A minibinder against the dehydratase FabZ

The binder covered an exposed β-strand and a neighboring, largely hydrophobic patch of helices and loops on FabZ, a 3-hydroxyacyl-ACP dehydratase from Bacillota. One strand of the 93-residue design paired with the target strand, while its first helix and the following loop lay over the patch. All structures and effects on binding were computational predictions, not measurements.

Target sequence: MNFQEVNAILPQKFPLLMVDKVLEIFPNKKISTVKNITGNEMVFLGHFPNQAIFPGVYITEALAQSAILLFNEKKQGNSTLFLLYSTKMTFKSVVVPGDQLRMIVESRTVTASGVVVDAIAYVEDKIVAKGELIFSIKESLNKEEKSV

Starting design: GEEYEYIFKNLPDAFAAVVLAAAVIEPIDEDTYVEMESRWKEDDNGDLYFVIVARKRYVDDPDGRPLAQVDIVLRQIGDDLYRVRIFFRYNNN

Each trial modified the best design so far, the incumbent, and was judged against it.

The first trial changed alanine 23 to lysine and glutamate 26 to phenylalanine. The helical alanine had touched target His47 and Phe48; the loop glutamate had touched target Pro55 and hydrogen-bonded to the Gly56 backbone. One would have expected this variant to bind far more weakly. Lysine kept only Phe48, and phenylalanine met target Gly56 and Phe91 without the hydrogen bond. Either that loss or a charge beside nonpolar surface could have been responsible.

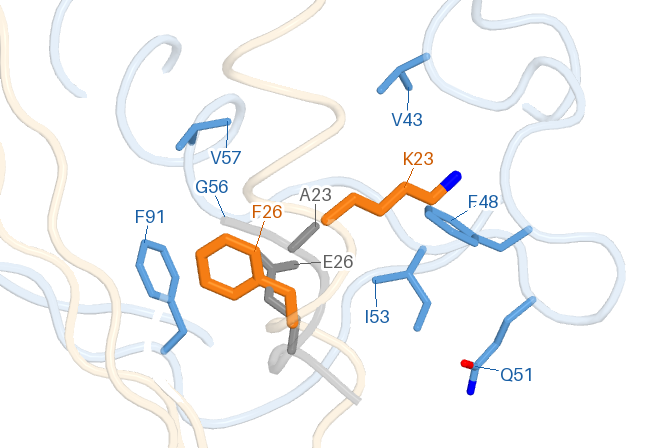
Glutamate 26 to phenylalanine and alanine 23 to lysine near target Phe48, Gly56 and Phe91, with old side chains gray, new ones orange and target residues blue. Dashes in these pictures mark polar contacts in a single prediction; only those that persist from model to model count as bonds in the text.

Next came alanine 23 to leucine with methionine 36 to phenylalanine. The methionine, on the pairing strand, had rested against target Val57 and Phe91. The predicted verdict was strongly unfavorable. Leucine reached target Pro55, Gly56 and Val57, and phenylalanine added target Met89, but binder Val19 and Glu26 lost Pro55. The extra bulk may have crowded the interface.

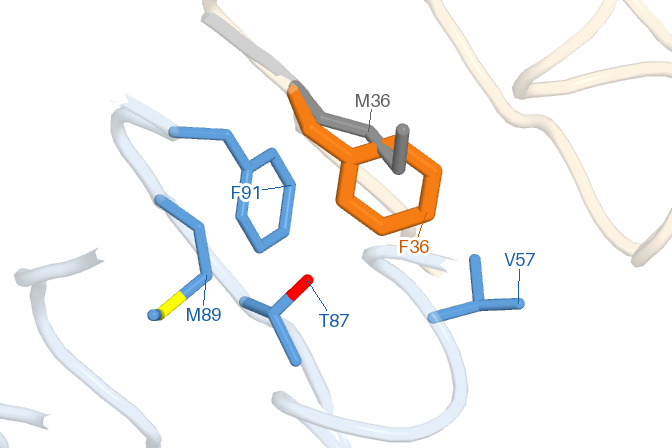
Methionine 36 to phenylalanine, with target Val57, Met89 and Phe91.

Methionine 36 to tyrosine then altered the same site alone. Its computed effect was to reduce binding greatly. The ring kept methionine's partners and added target Met89, suggesting that a flexible chain suited this space better than a rigid aromatic group.

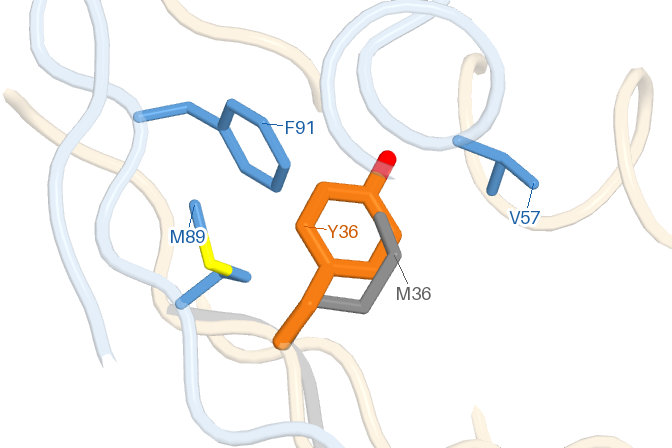
Methionine 36 to tyrosine, with target Val57, Met89 and Phe91.

Leucine 11 to glycine removed a helix side chain with no consistent target contact. The complex was predicted to form about as readily. Glycine likewise made no lasting contact, as befitted a position outside the interface.

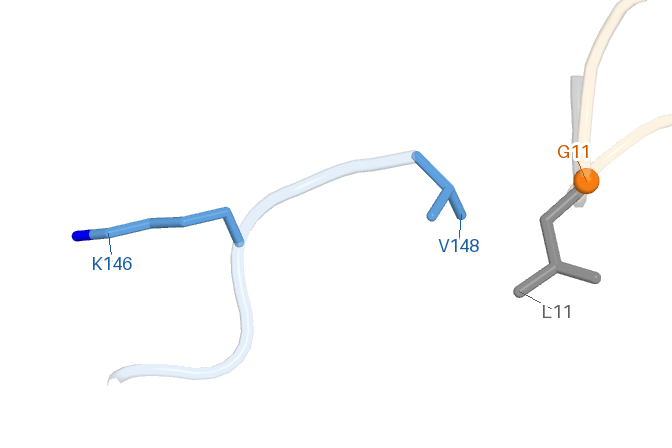
Leucine 11 to glycine, with target Lys146 and Val148.

Alanine 22 to glycine trimmed a helix residue that had only grazed target Val57. The variant was expected to bind about as tightly as the incumbent. Glycine still grazed Val57, and neighbors exchanged some packing for hydrogen bonds to target His47, apparently an even trade.

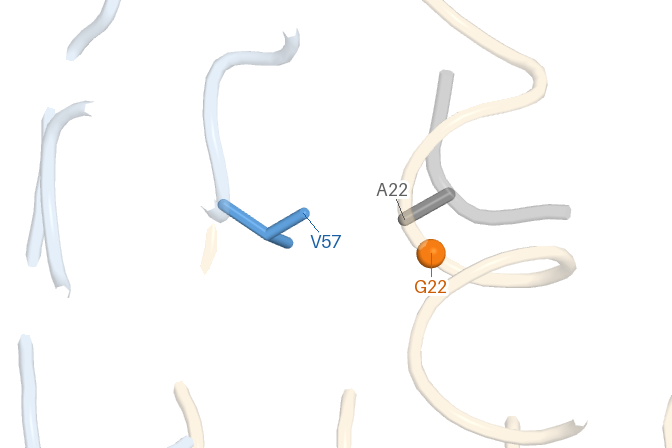
Alanine 22 to glycine, beside target Val57.

The sixth trial combined glutamate 35 to aspartate with leucine 48 to proline. The glutamate, on the pairing strand, had brushed target Met89 and Thr90; the leucine, on another strand, had no stable target contact. The computed verdict was favorable, and both substitutions entered the incumbent. Aspartate hydrogen-bonded to Thr90, proline stayed out of contact, and binder Ala23 and Glu26 gained hydrogen bonds to target His47. The shorter acid plausibly met the threonine hydroxyl better, although neither substitution was tested alone.

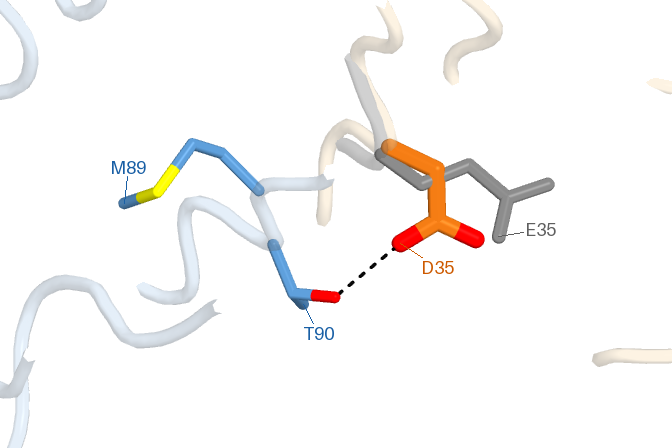
Glutamate 35 to aspartate, beside target Met89 and Thr90.

Valine 34 to arginine and tryptophan 40 to leucine altered opposite ends of the pairing strand, which had lain against target Phe91 and Tyr85, respectively. Together they sharply reduced predicted binding. Both kept their partners and backbone hydrogen bonds, so those contacts did not explain the loss. Arginine's charge or leucine's smaller surface may have mattered.

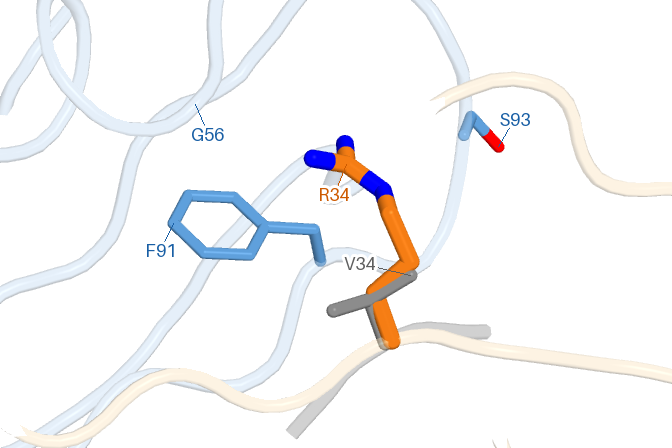
Valine 34 to arginine, with target Gly56, Phe91 and Ser93.

Aspartate 35 to asparagine and serine 38 to alanine replaced strand side chains hydrogen-bonded to target Thr90 and Thr87, respectively. The modelled complex formed far less readily. Asparagine still bonded to Thr90, whereas alanine retained only backbone pairing with Thr87. The missing hydroxyl was a likely cause, but could not be separated from the missing charge.

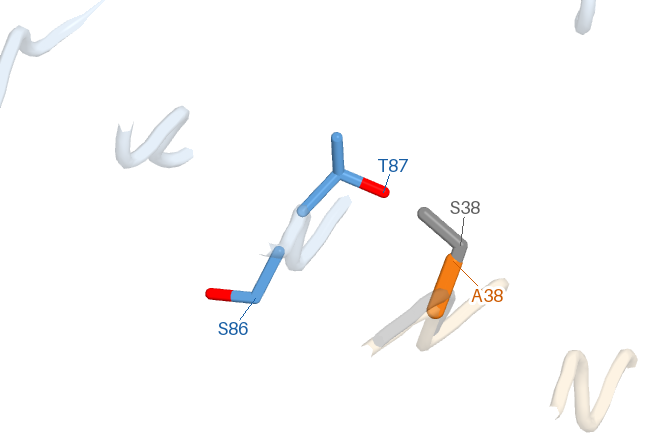
Serine 38 to alanine, opposite target Ser86 and Thr87.

Serine 38 to threonine added a methyl group to the residue bonded to target Thr87. One would have expected weaker binding from this variant. Threonine kept serine's bonds and added another to the Thr87 backbone, but the binder lost its hydrogen bonds to target His47. The branch may have nudged the binder's position.

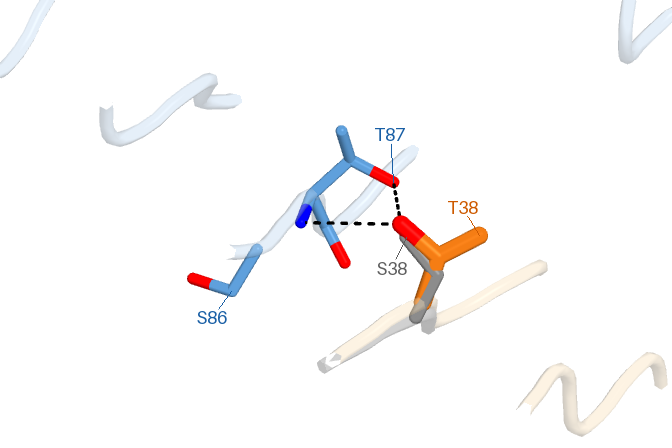
Serine 38 to threonine, opposite target Ser86 and Thr87.

Glutamate 26 to aspartate shortened a loop residue that, in this incumbent, hydrogen-bonded to target His47 and Gly56 and touched Phe48, Ile53 and Pro55. The predicted verdict was unfavorable. Aspartate made neither bond and touched only His47, probably for lack of reach.

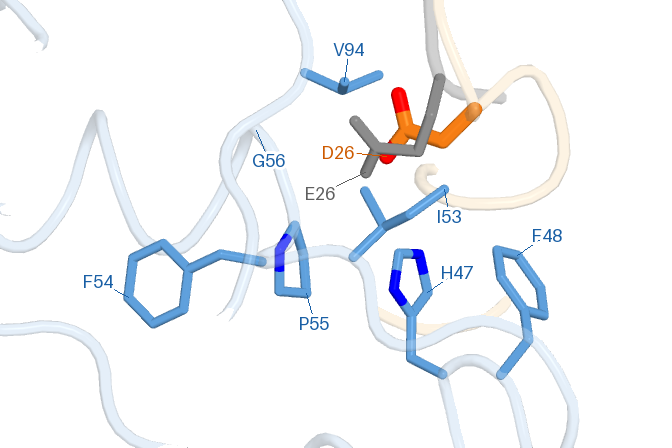
Glutamate 26 to aspartate, among target His47, Phe48, Ile53, Pro55 and Gly56.

Valine 24 to alanine accompanied valine 34 to serine. The former, in the helix, had skimmed target Phe48; the latter had leaned on target Phe91. The pair reduced computed binding. Serine preserved backbone pairing but lost the packing against Phe91, consistent with a need for a nonpolar neighbor there, though alanine may have contributed.

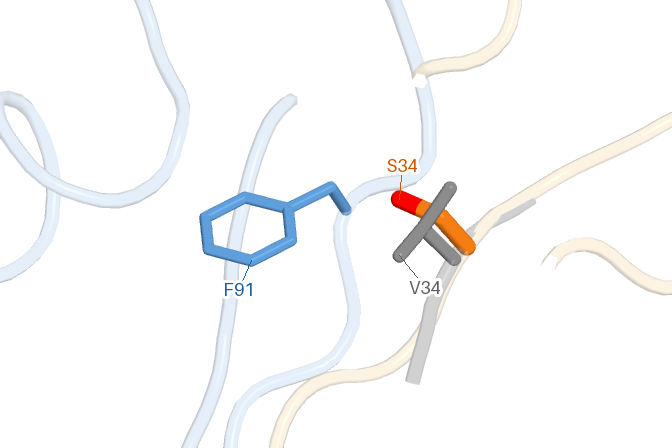
Valine 34 to serine, beside target Phe91.

Valine 19 to isoleucine enlarged a helix residue resting on target Tyr58. The complex was predicted to form about as readily. Isoleucine made only glancing contact with target Val57 and Tyr58, so its extra carbon apparently found nothing useful to fill.

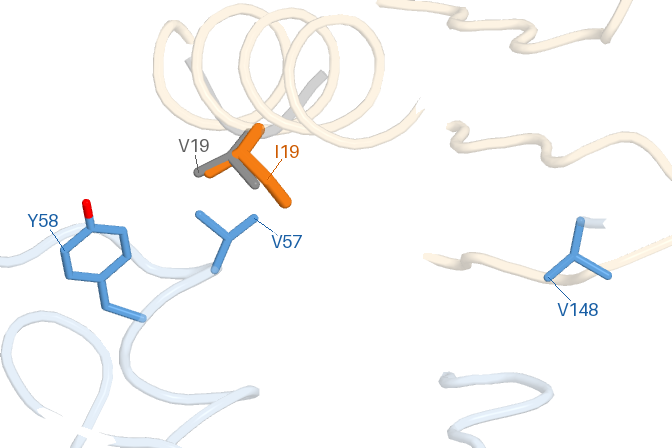
Valine 19 to isoleucine, near target Val57 and Tyr58.

Proline 27 to lysine replaced a loop residue lying against target Phe91, Lys92, Ser93 and Val94. The variant was expected to bind about as tightly. Lysine instead touched target Ile53 and hydrogen-bonded to Gln51, perhaps offsetting the contacts surrendered.

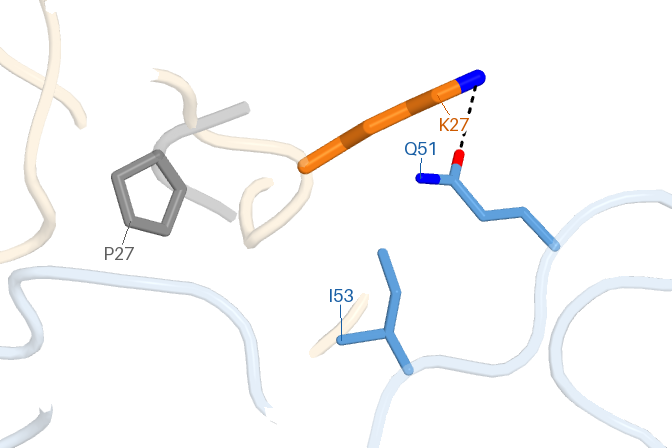
Proline 27 to lysine near target Gln51 and Ile53, with the old binder laid onto the new pose.

Proline 27 to tyrosine put an aromatic ring at that same site. The computed verdict was neutral. Tyrosine also met target Gln51 and Ile53, bonding to the glutamine's backbone, which suggested that reaching this pair offered little net benefit.

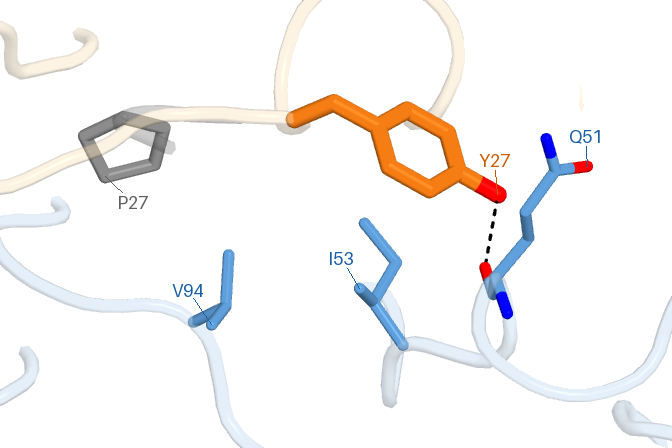
Proline 27 to tyrosine near target Gln51, Ile53 and Val94, with the old binder superposed on the new pose.

Proline 27 to aspartate placed a short acid there. It improved predicted binding and joined the incumbent. Aspartate merely brushed target Ile53, while binder Phe15 and Val19 gained packing on target Val57 and the hydrogen bonds to target His47 disappeared. Lysine and tyrosine had produced similar helix packing, so contacts did not explain the gain; charge or loop conformation might have.

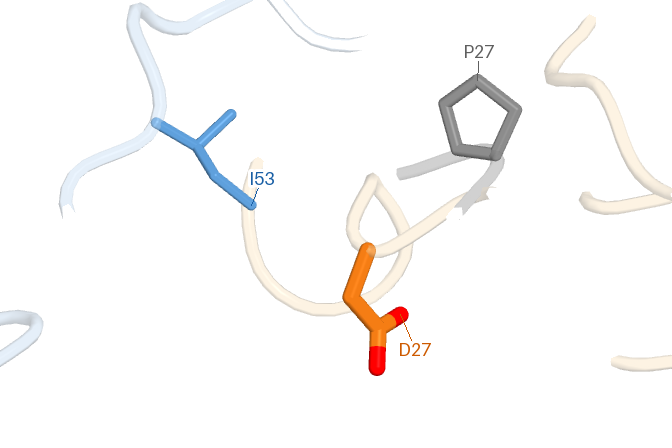
Proline 27 to aspartate near target Ile53, with the old binder superposed on the new pose.

Serine 38 to threonine was tried again in this incumbent, where serine still bonded to target Thr87. The modelled complex formed about as readily. Threonine again added a bond to the Thr87 backbone, while binder Arg39 lost target Tyr85. The substitution perhaps cost less now because the His47 bonds were already gone.

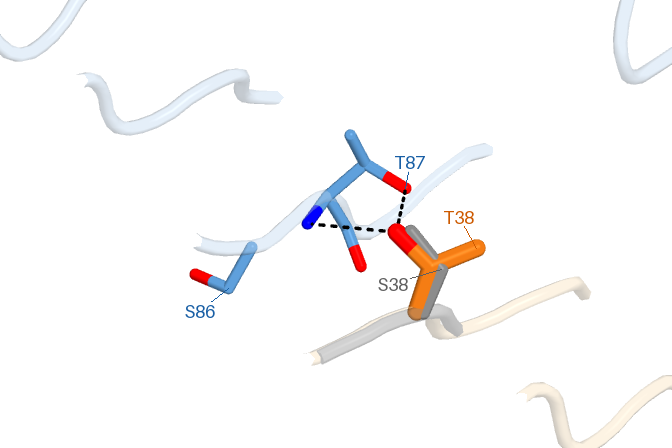
Serine 38 to threonine in the Asp27 binder, opposite target Ser86 and Thr87.

Glutamate 26 to aspartate was then paired with methionine 36 to lysine. The glutamate had bonded to the target Gly56 backbone, and the methionine had touched target Val57 and Phe91. One would have expected this variant to bind more weakly. Aspartate kept the bond this time, but lysine lost Val57. A charge probably suited that hydrophobic site poorly, although the shorter acid had also been unfavorable alone.

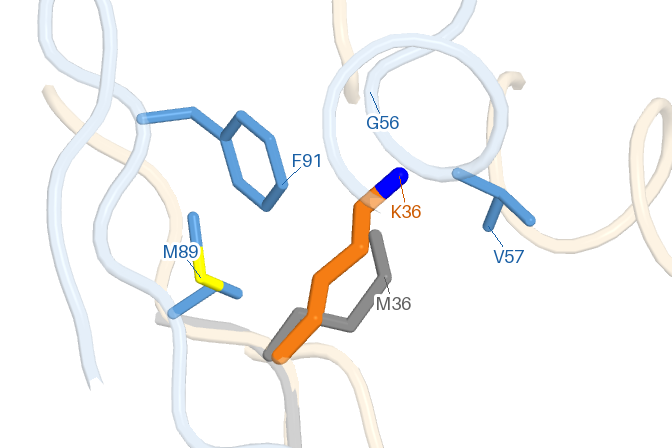
Methionine 36 to lysine, with target Val57, Met89 and Phe91.

The best design carried proline 27 to aspartate, glutamate 35 to aspartate and leucine 48 to proline. It was predicted to bind better than the starting design, through a confidently modelled interface.

Final design: GEEYEYIFKNLPDAFAAVVLAAAVIEDIDEDTYVDMESRWKEDDNGDPYFVIVARKRYVDDPDGRPLAQVDIVLRQIGDDLYRVRIFFRYNNN

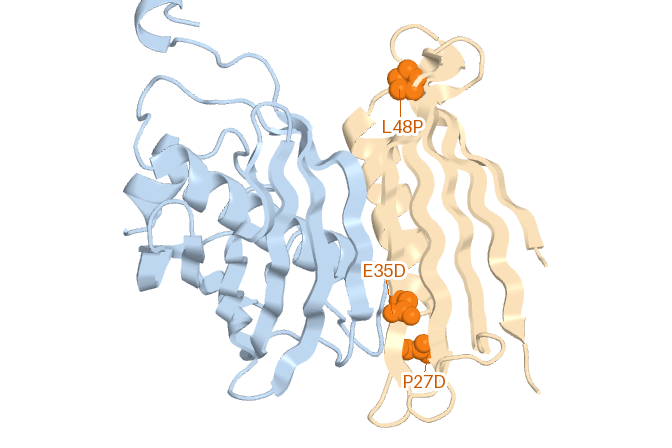
The final complex, with the target pale blue, the binder pale orange and the substituted side chains as orange spheres.

Overall, the predictions favored a binder strand whose positions 34, 36, 38 and 40 paired with the backbone of target Phe91, Met89, Thr87 and Tyr85. They preferred flexible, nonpolar methionine at 36 and, on evidence from paired substitutions, valine at 34, aspartate at 35 facing target Thr90, a small hydroxyl at 38 and tryptophan at 40. Alongside, binder Phe15, Val19 and a small Ala23 covered the patch around target Pro55 and Val57, while the loop did best with glutamate at 26 reaching target Gly56 and aspartate at 27. The predictions disfavored variants with rings or a positive charge at 36, bulk at 23, a shortened or aromatic side chain at 26, or polar residues at 34. Additional contacts alone were no reliable guide to better predicted binding.